# Reading the interface between a minibinder and DMP19

Our target is the DNA mimic protein DMP19 C-terminal domain-containing protein, from bacteria: MTNNEIIEKKYAEAVVGIKTEWFNEVNSNWYNYIMELPVDLQTTYLVVVLHNQIFNGGFHQYFINGYGQFASETIDALKRIGASKRAKNLNDAFEIVNTENDIDFVFREKLMSKEINKLFKEDDLFDPLDELDTQYYNEEKEDIEELLGNYLRKL

We begin with this helical minibinder of 74 residues: MSEKKEEYINIIYEILLKNAAAFVFGKKEKLGELYAKLQNLLNKAKELEDDEDELSEIAYEIAEVAKEVIEELR

This is the structural model for those sequences.
């Protein structure tokens, strides 16, 4: 099986139980579902959705669409597959968006209820996040398809 | 948000959700174009008023893009 085939198979398995209604809800159903996945499915989901969101709309899109509730766990997942520079990149973006320096639970609540004004109501974060997007795009040495695929083969 | 509007938003989310790996790792130029269309339709649906003509138009566009996604992934 190619890296692409392994990733697509694991991703499909990971998302089977996701309800699309969760994307617009201010509850923990989406978060709890992902956190309860086996580590291989969880790692696949977190890395794929980050990579998908950043290449299509950057870190701003990633956070606004609610995937930012997984930022801490996604940083860990990136380190786990060997994408340490992109993990730091996400950590830098996370610190910028977490303007009040909240603990993760509080940050997730504010994010999902759209209560982070600099992100949802103002344009303050576009330029600093756009700079981090450029860093993410340019980190071609961390081939995510290869790193994630190789990680999944070793399990 | 109207029941129809919410339904269309969820259909777009379903396509995006189930195909995220193919969209980001796919080597086909057409998949990139289809992803951009889906994001535009999602944004359009979120801002849509409860106008029957606009609701019918976006439903048609969603169906056409969904058909194209299925064909590209076969």
């Amino acid at each position: 099986m190619t890296n692409n085939e392994i990733i697509e198979k694991k991703y499909a398995e990971a998302v089977v139980g996701i309800k699309t209604e969760w994307f617009n809800e201010v509850n923990s159903n989406w978060y709890n579902y992902i956190m309860e996945l086996p580590v291989d499915l969880q790692t696949t989901y977190l890395v794929v959705v980050l990579h998908n969101q950043i290449f299509n709309g950057g870190f701003h899109q990633y956070f606004i669409n609610g995937y930012g509730q997984f930022a801490s766990e996604t940083i860990d997942a990136l380190k786990r597959i060997g994408a340490s520079k992109r993990a730091k990149n996400l950590n830098d973006a996370f610190e910028i968006v977490n303007t009040e320096n909240d603990i993760d639970f509080v940050f997730r609540e504010k994010l999902m209820s759209k209560e982070i004004n600099k992100l949802f109501k103002e344009d303050d974060l576009f330029d600093p996040l756009d700079e981090l997007d450029t860093q993410y795009y340019n980190e071609e040495k961390e081939d995510i398809e290869e790193l994630l695929g190789n990680y999944l083969r070793k399990l | 948000m109207s029941e129809k509007k919410e339904e269309y938003i969820n259909i777009i989310y379903e396509i995006l959700l189930k195909n995220a790996a193919a969209f980001v790792f796919g080597k086909k130029e057409k998949l990139g174009e289809l992803y951009a269309k889906l994001q535009n339709l999602l944004n359009k649906a979120k801002e849509l008023e409860d106008d029957e003509d606009e609701l019918s138009e976006i439903a048609y566009e969603i169906a056409e893009v969904a058909k194209e996604v299925i064909e590209e992934l076969r």

The site is a largely helical face of the target, approached mainly by the binder's first helix. Binder Y13 lies against target T20 and F23, and binder L17 against target V15, I18 and F23. Binder A20 and A21 face target Y11, while binder V24 meets target H51 and N52. Binder F25 rests among target I7, H51, I144 and E145. From the second helix, binder Y35 reaches target N52 and N56.

Every structure and outcome here is computed, not measured at the bench. Each mutant is made from the best design so far, the incumbent, and compared with it. Substitutions always refer to the binder.

## 1. Y13H, L17I and Q39S

This mutant shows a large predicted loss. Binder H13 keeps the contact with target F23 but lets go of T20. Binder I17 retains a backbone hydrogen bond to target Y11, yet trades V15 and I18 for Y67. In the second helix, S39 loses a faint contact with target Q61. Poorer coverage of the nonpolar surface may be responsible, though we cannot single out one substitution.

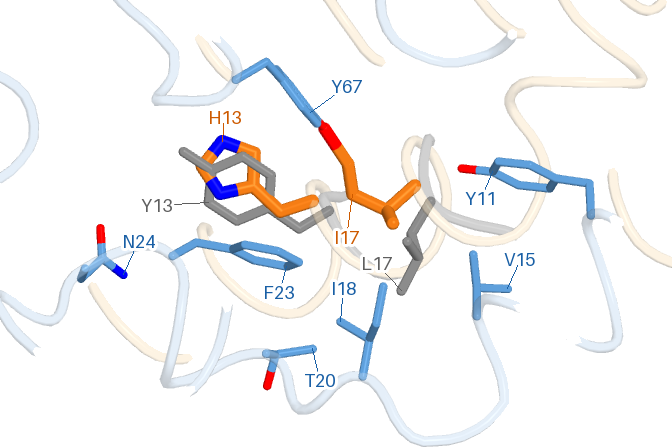
L17I and Y13H near target Y11, V15, I18, T20 and F23, with old side chains gray, new ones orange and target residues blue. Here and below, any dashes link polar atoms that lie close in one sampled model; only those that persist from model to model count as bonds in the text.

## 2. Y13M, A20G and E54K

Predicted binding is weaker with these substitutions. Binder M13 still reaches target T20 and F23, and position 54, in the third helix, stays off the interface. Binder G20 gains a backbone hydrogen bond to target N52 but gives up alanine's contact with Y11, and binder Y35 loses its bond to N52. Glycine removes a methyl group and tends to destabilize helices, making it a plausible but unproven cause.

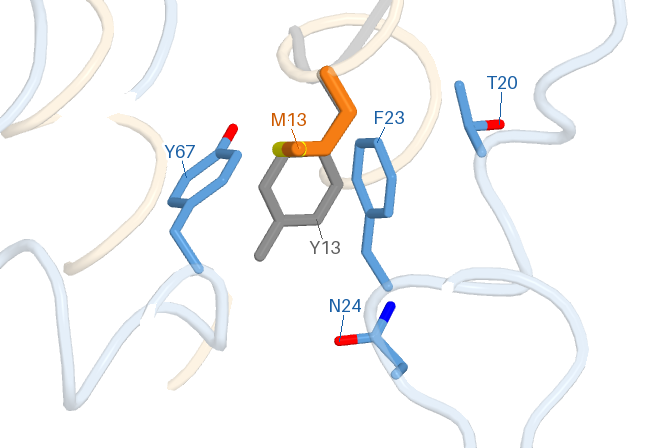
Y13M beside target T20, F23, N24 and Y67.

## 3. A21R

A21R is predicted to be severely damaging. The original alanine sits against target Y11, whereas the arginine mutant cannot be placed reliably on the target. A long, charged side chain is probably too much for this spot in the middle of the interface.

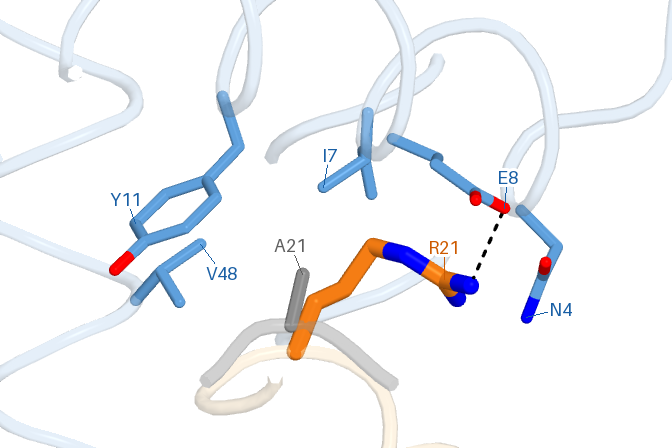
A21R with target N4, I7, E8, Y11 and V48.

## 4. Y13R

Here the predicted effect is strongly negative. The binder's tyrosine covers target T20 and F23, while arginine merely grazes N24. With only one substitution, we can infer that position 13 needs to supply nonpolar contact near the target's F23 ring.

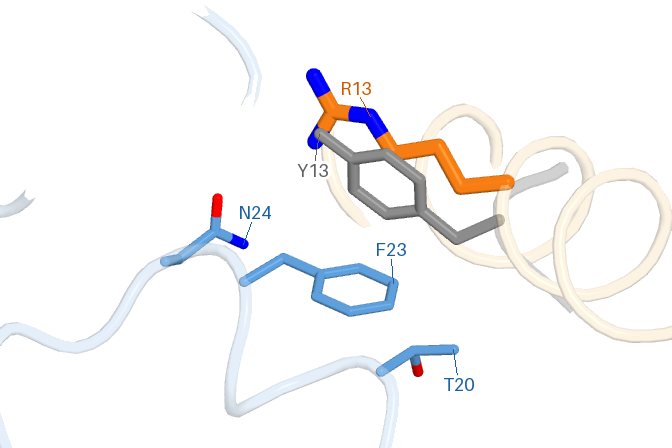
Y13R next to target T20, F23 and N24.

## 5. L17W, K18A and F25K

This mutant comes out far behind in the prediction. No dependable binding arrangement emerges, so we have only the old contacts to reason from. Tryptophan may crowd the space binder L17 occupies by target V15 and I18, and lysine puts a charge where binder F25 meets target I7 and I144. Binder K18 only brushes target Y11, but the effects cannot be separated.

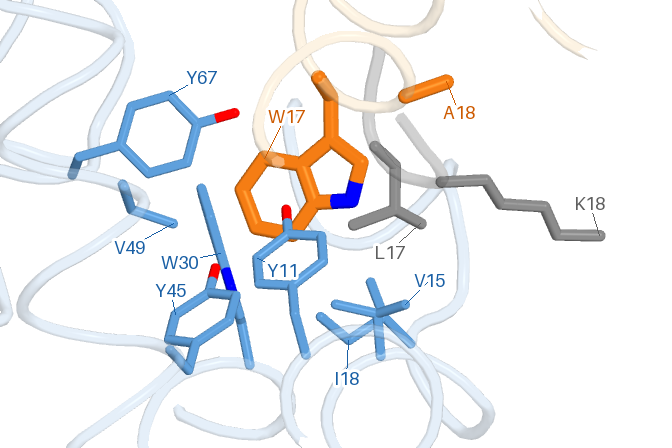
L17W and K18A near target Y11, V15, I18, Y45 and Y67.

## 6. E14Q

E14Q is predicted to be tolerated, with no real change. Glutamine sits more closely against target T20 than glutamate does, suggesting that neither this closer contact nor the charge matters much. The incumbent stays.

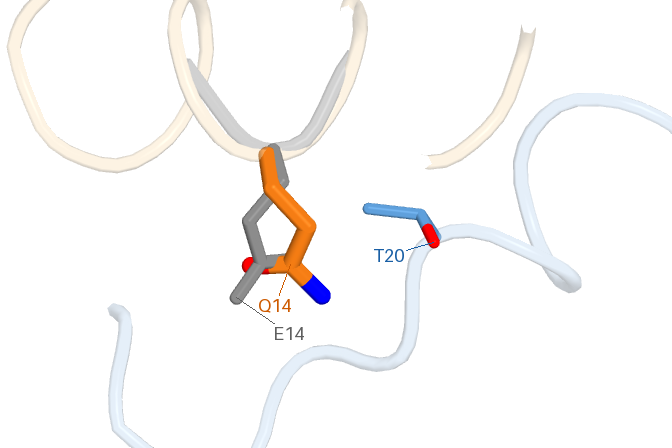
E14Q beside target T20.

## 7. F23I

Changing the binder's F23 to isoleucine gives a predicted loss. Both side chains only skim target N52, and binder A20 even gains a contact with that residue. The contacts do not explain this result.

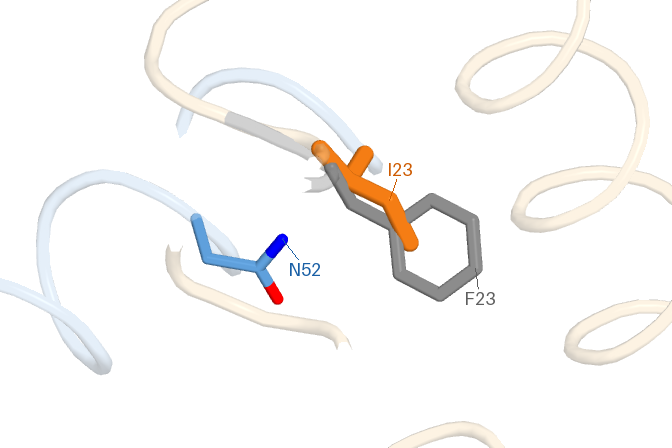
Binder F23I beside target N52.

## 8. A21V

With A21V, predicted binding is stronger. Alanine reaches only target Y11, while valine also meets I7, E8 and V48. Its extra methyl groups appear to fill a small, mostly nonpolar hollow that does not accommodate arginine.

Elsewhere, binder Q39 gains a hydrogen bond to target N65, while binder L17 loses contact with target F23 and binder Y35 loses its bond to target N52. This mutant becomes the incumbent.

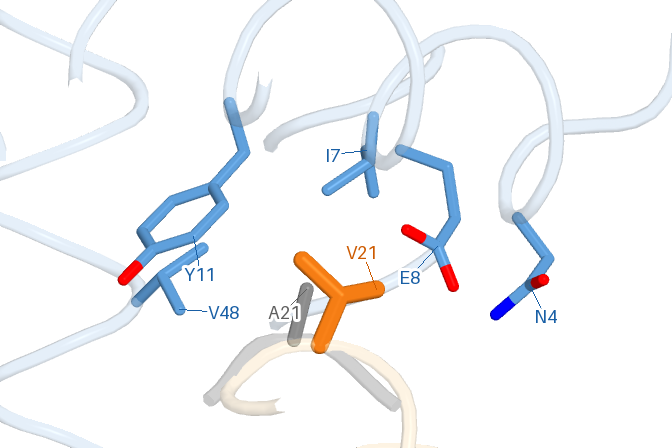
A21V among target I7, E8, Y11 and V48.

## 9. L16M, L17E and K46Y

Together these produce a predicted gain. Binder E17 leaves leucine's partners, target V15 and I18, to lie against F23 and Y45. It keeps the backbone bond to target Y11 and forms hydrogen bonds with Y45 and Y67. Tyrosine hydroxyls are good donors to a carboxylate, which could repay the cost of bringing a charge into the interface.

In the second helix, binder Y46 hydrogen-bonds to target N24 and leans on K114, where lysine only grazed N24. Binder M16 adds light contact with target N52, Q53 and N65. Meanwhile, binder Y13 leaves target T20 and bonds to the backbone of N65. We cannot divide the credit, and all three substitutions go forward in the new incumbent.

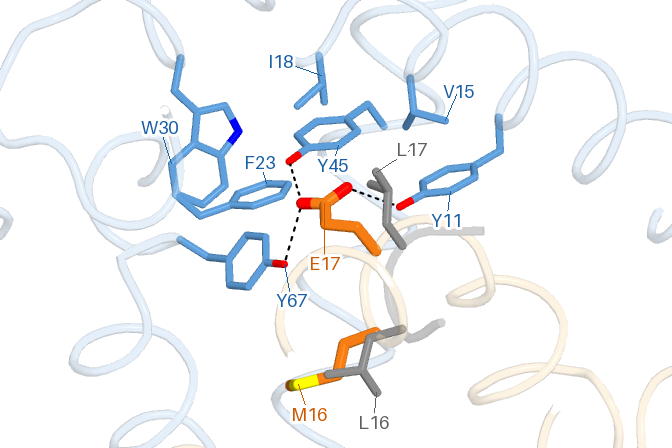
L17E and L16M with target Y11, V15, I18, F23, Y45 and Y67.

## 10. E14H

The prediction is essentially unchanged by E14H. Histidine rests against target T20, as glutamate now does. Taken with the glutamine result, this suggests that binder position 14 accepts varied polar side chains. We keep the glutamate.

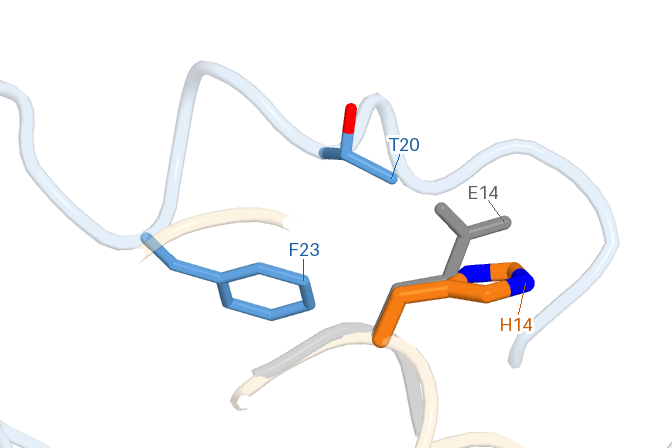
E14H near target T20 and F23.

## 11. E17R, F25L and Y35D

The predicted loss is large for this mutant, which has no reliable docked structure. Arginine at binder position 17 cannot accept hydrogen bonds from target Y45 and Y67 as glutamate can. Leucine removes the ring that lay against target I7, H51 and E145. Aspartate replaces a tyrosine that touched target N52 and N56 and bonded to Q53. Any of these could contribute.

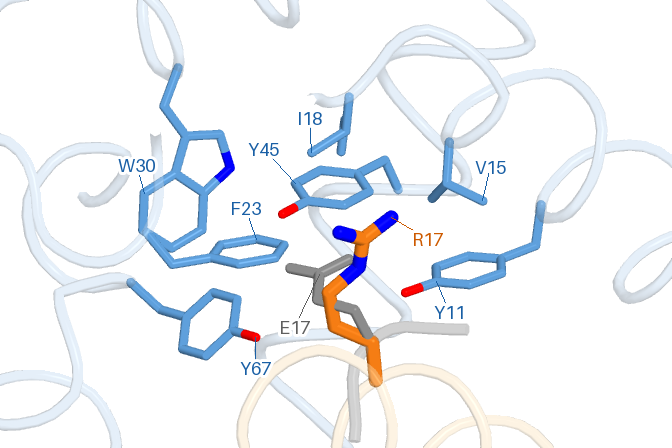
E17R overlaid on the incumbent's pose, near target Y11, F23, Y45 and Y67.

## 12. F23H

F23H comes out ahead in the prediction. Where the binder's phenylalanine hardly reached target N52, histidine hydrogen-bonds to it and lies against N56. A polar ring seems to suit these asparagines, offering a bond that neither phenylalanine nor isoleucine can make.

The second helix adjusts too: binder Y35 gives up its previous contacts, and the backbones of Y35 and A36 bond to target N56. This mutant takes over as the incumbent.

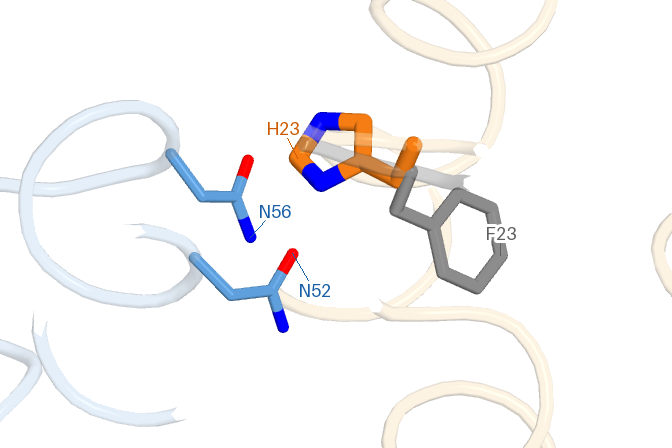
Binder F23H with target N52 and N56.

## 13. I70V

The predicted effect of I70V is neutral. This position in the binder's third helix has no lasting contact with the target in either form, so removing a methyl group presumably leaves the interface alone. The incumbent is retained.

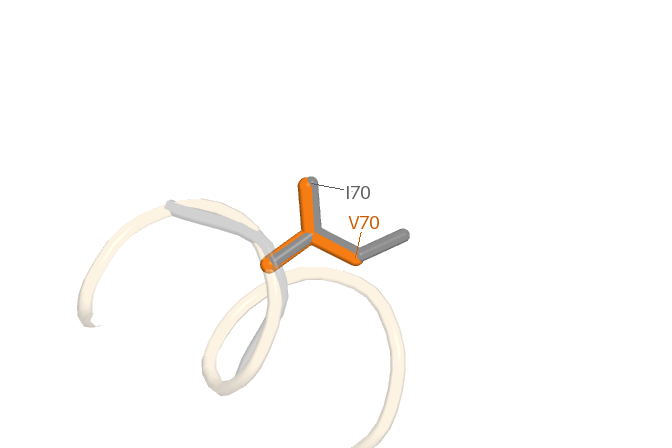
I70V, with no target residue close enough to be drawn.

## 14. E17I

Predicted binding is much weaker with E17I, and the mutant finds no convincing placement. Glutamate lies against target F23, Y45 and Y67 and hydrogen-bonds to both tyrosines, which isoleucine's side chain cannot do.

This single substitution shows that the incumbent depends on E17 in the prediction. Leucine served in earlier designs, however, so isoleucine's branching close to the backbone may matter alongside the missing bonds.

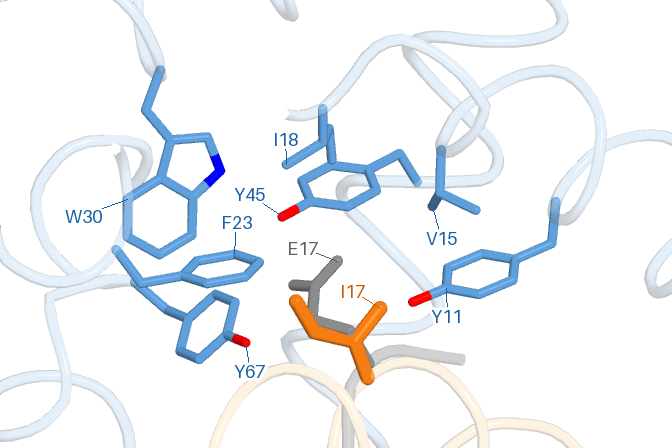
E17I superimposed on the incumbent's pose, with target Y11, F23, Y45 and Y67.

## 15. N10H, E17A and A20T

This combination is predicted to be highly damaging, leaving no trustworthy model of the complex. Alanine at binder position 17 is too short and nonpolar to bond with target Y45 and Y67, which fits the previous result. But threonine also adds bulk where binder A20 meets target Y11 and N52, and histidine replaces binder N10 against target T20, so the cause remains open.

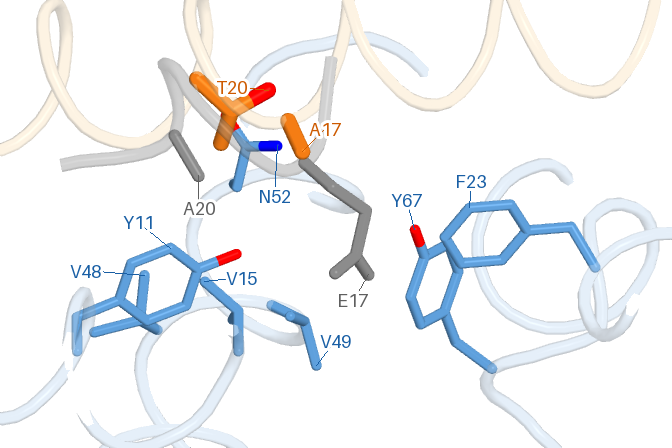
E17A and A20T laid onto the incumbent's pose, near target Y11, F23, V48, N52 and Y67.

## 16. Y13M

On its own, Y13M leaves predicted binding about level. Methionine loses tyrosine's hydrogen bond to the backbone of target N65, but keeps contact with F23 and N65 and adds Y67. Binder Y46 switches its bond from target N24 to N65.

Since arginine fared poorly here, nonpolar contact appears more important than the ring or its hydroxyl. The result also points toward the other substitutions in mutant 2, although the background has since changed. Tyrosine stays.

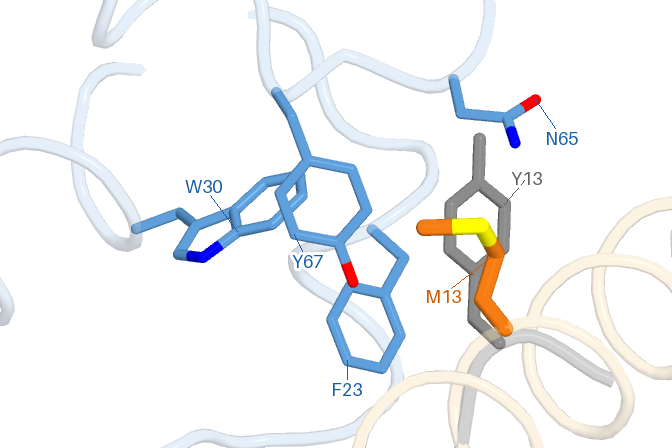
Y13M among target F23, W30, N65 and Y67.

## 17. E6K, S56N and Y60E

These substitutions bring neither a predicted gain nor a loss. Binder position 6 only brushes target N24 with either charge, and binder positions 56 and 60, in the third helix, make no persistent target contact. They probably lie too far out to matter, and none is kept.

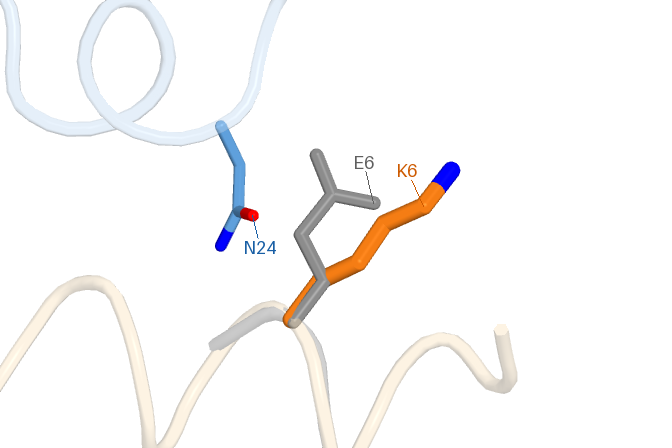
E6K near target N24.

## 18. V24T, F25Y and A36Y

This mutant falls far behind the incumbent in the prediction. Binder T24 keeps valine's contacts and adds a hydrogen bond to target N52. Binder Y25 keeps phenylalanine's partners, adding target V48 and a backbone bond to N4. However, binder Y36 loses alanine's backbone bond to target N56, and binder H23 and Y35 lose their hold on that residue too.

The bulky Y36 may disrupt the arrangement around target N56, or the hydroxyls at binder positions 24 and 25 may be costly to bury. Either way, new hydrogen bonds do not guarantee a predicted gain.

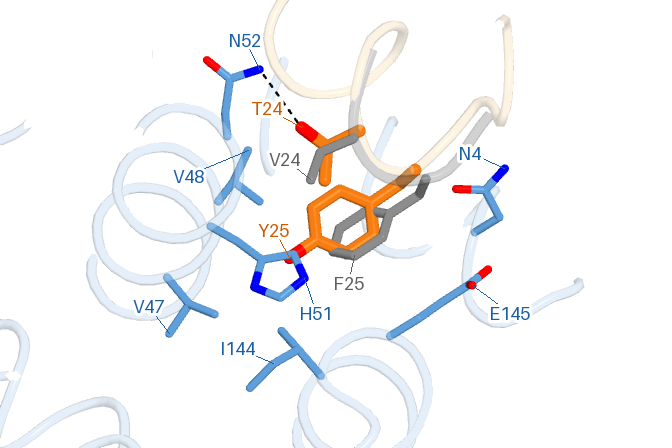
F25Y and V24T with target N4, V48, H51, N52, I144 and E145.

## 19. F25E

F25E causes a large predicted loss, and no credible bound arrangement remains. The binder's phenylalanine fits among target I7, H51, I144 and E145. Glutamate removes that broad nonpolar surface and would bring a negative charge near target E145, a likely mismatch on both counts.

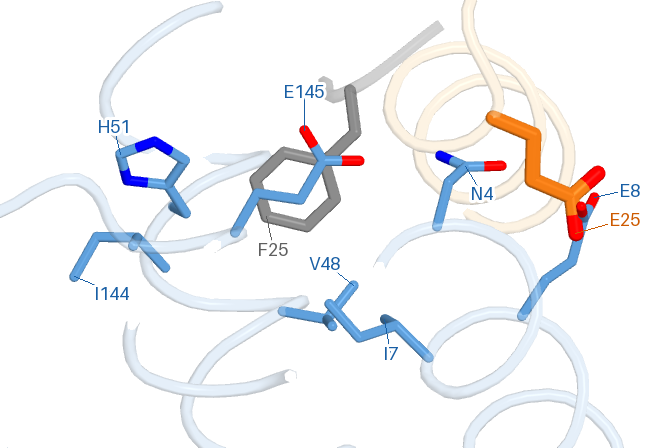
F25E placed on the incumbent's pose, among target I7, H51, I144 and E145.

## What this target wants

The best design overall is mutant 12, carrying L16M, L17E, A21V, F23H and K46Y: MSEKKEEYINIIYEIMEKNAVAHVFGKKEKLGELYAKLQNLLNKAYELEDDEDELSEIAYEIAEVAKEVIEELR

Its predicted binding is much stronger than the starting design's, and its interface is modelled with confidence.

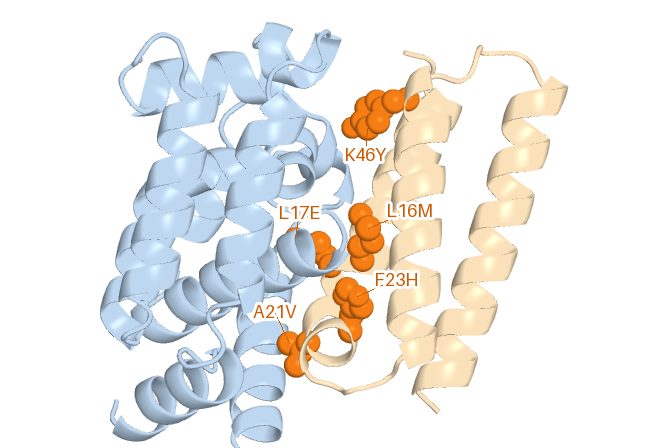
The whole final complex, with the target pale blue, the binder pale orange and side chains that differ from the start as orange spheres.

The predictions favor a first helix that matches each patch of the target in turn. Binder position 13 needs nonpolar bulk against target F23, from tyrosine or methionine. Position 17 favors glutamate, bonded to target Y45 and Y67. Position 21 suits a compact hydrophobic side chain, valine, beside target I7, Y11 and V48. Position 23 favors histidine against target N52 and N56, and position 25 is best left as phenylalanine by target I7, H51 and I144.

Binder A20 and V24, and the second helix's Y35, A36, Q39 and Y46, complete the modelled interface, though none is tested alone. Binder position 14 and the tested sites in the third helix appear permissive.

The predictions argue against arginine at binder positions 13 and 21, isoleucine at 17 and 23, and glutamate at 25. They favor polar groups where the target offers a matching partner, and well-fitted nonpolar side chains in its hydrophobic hollows.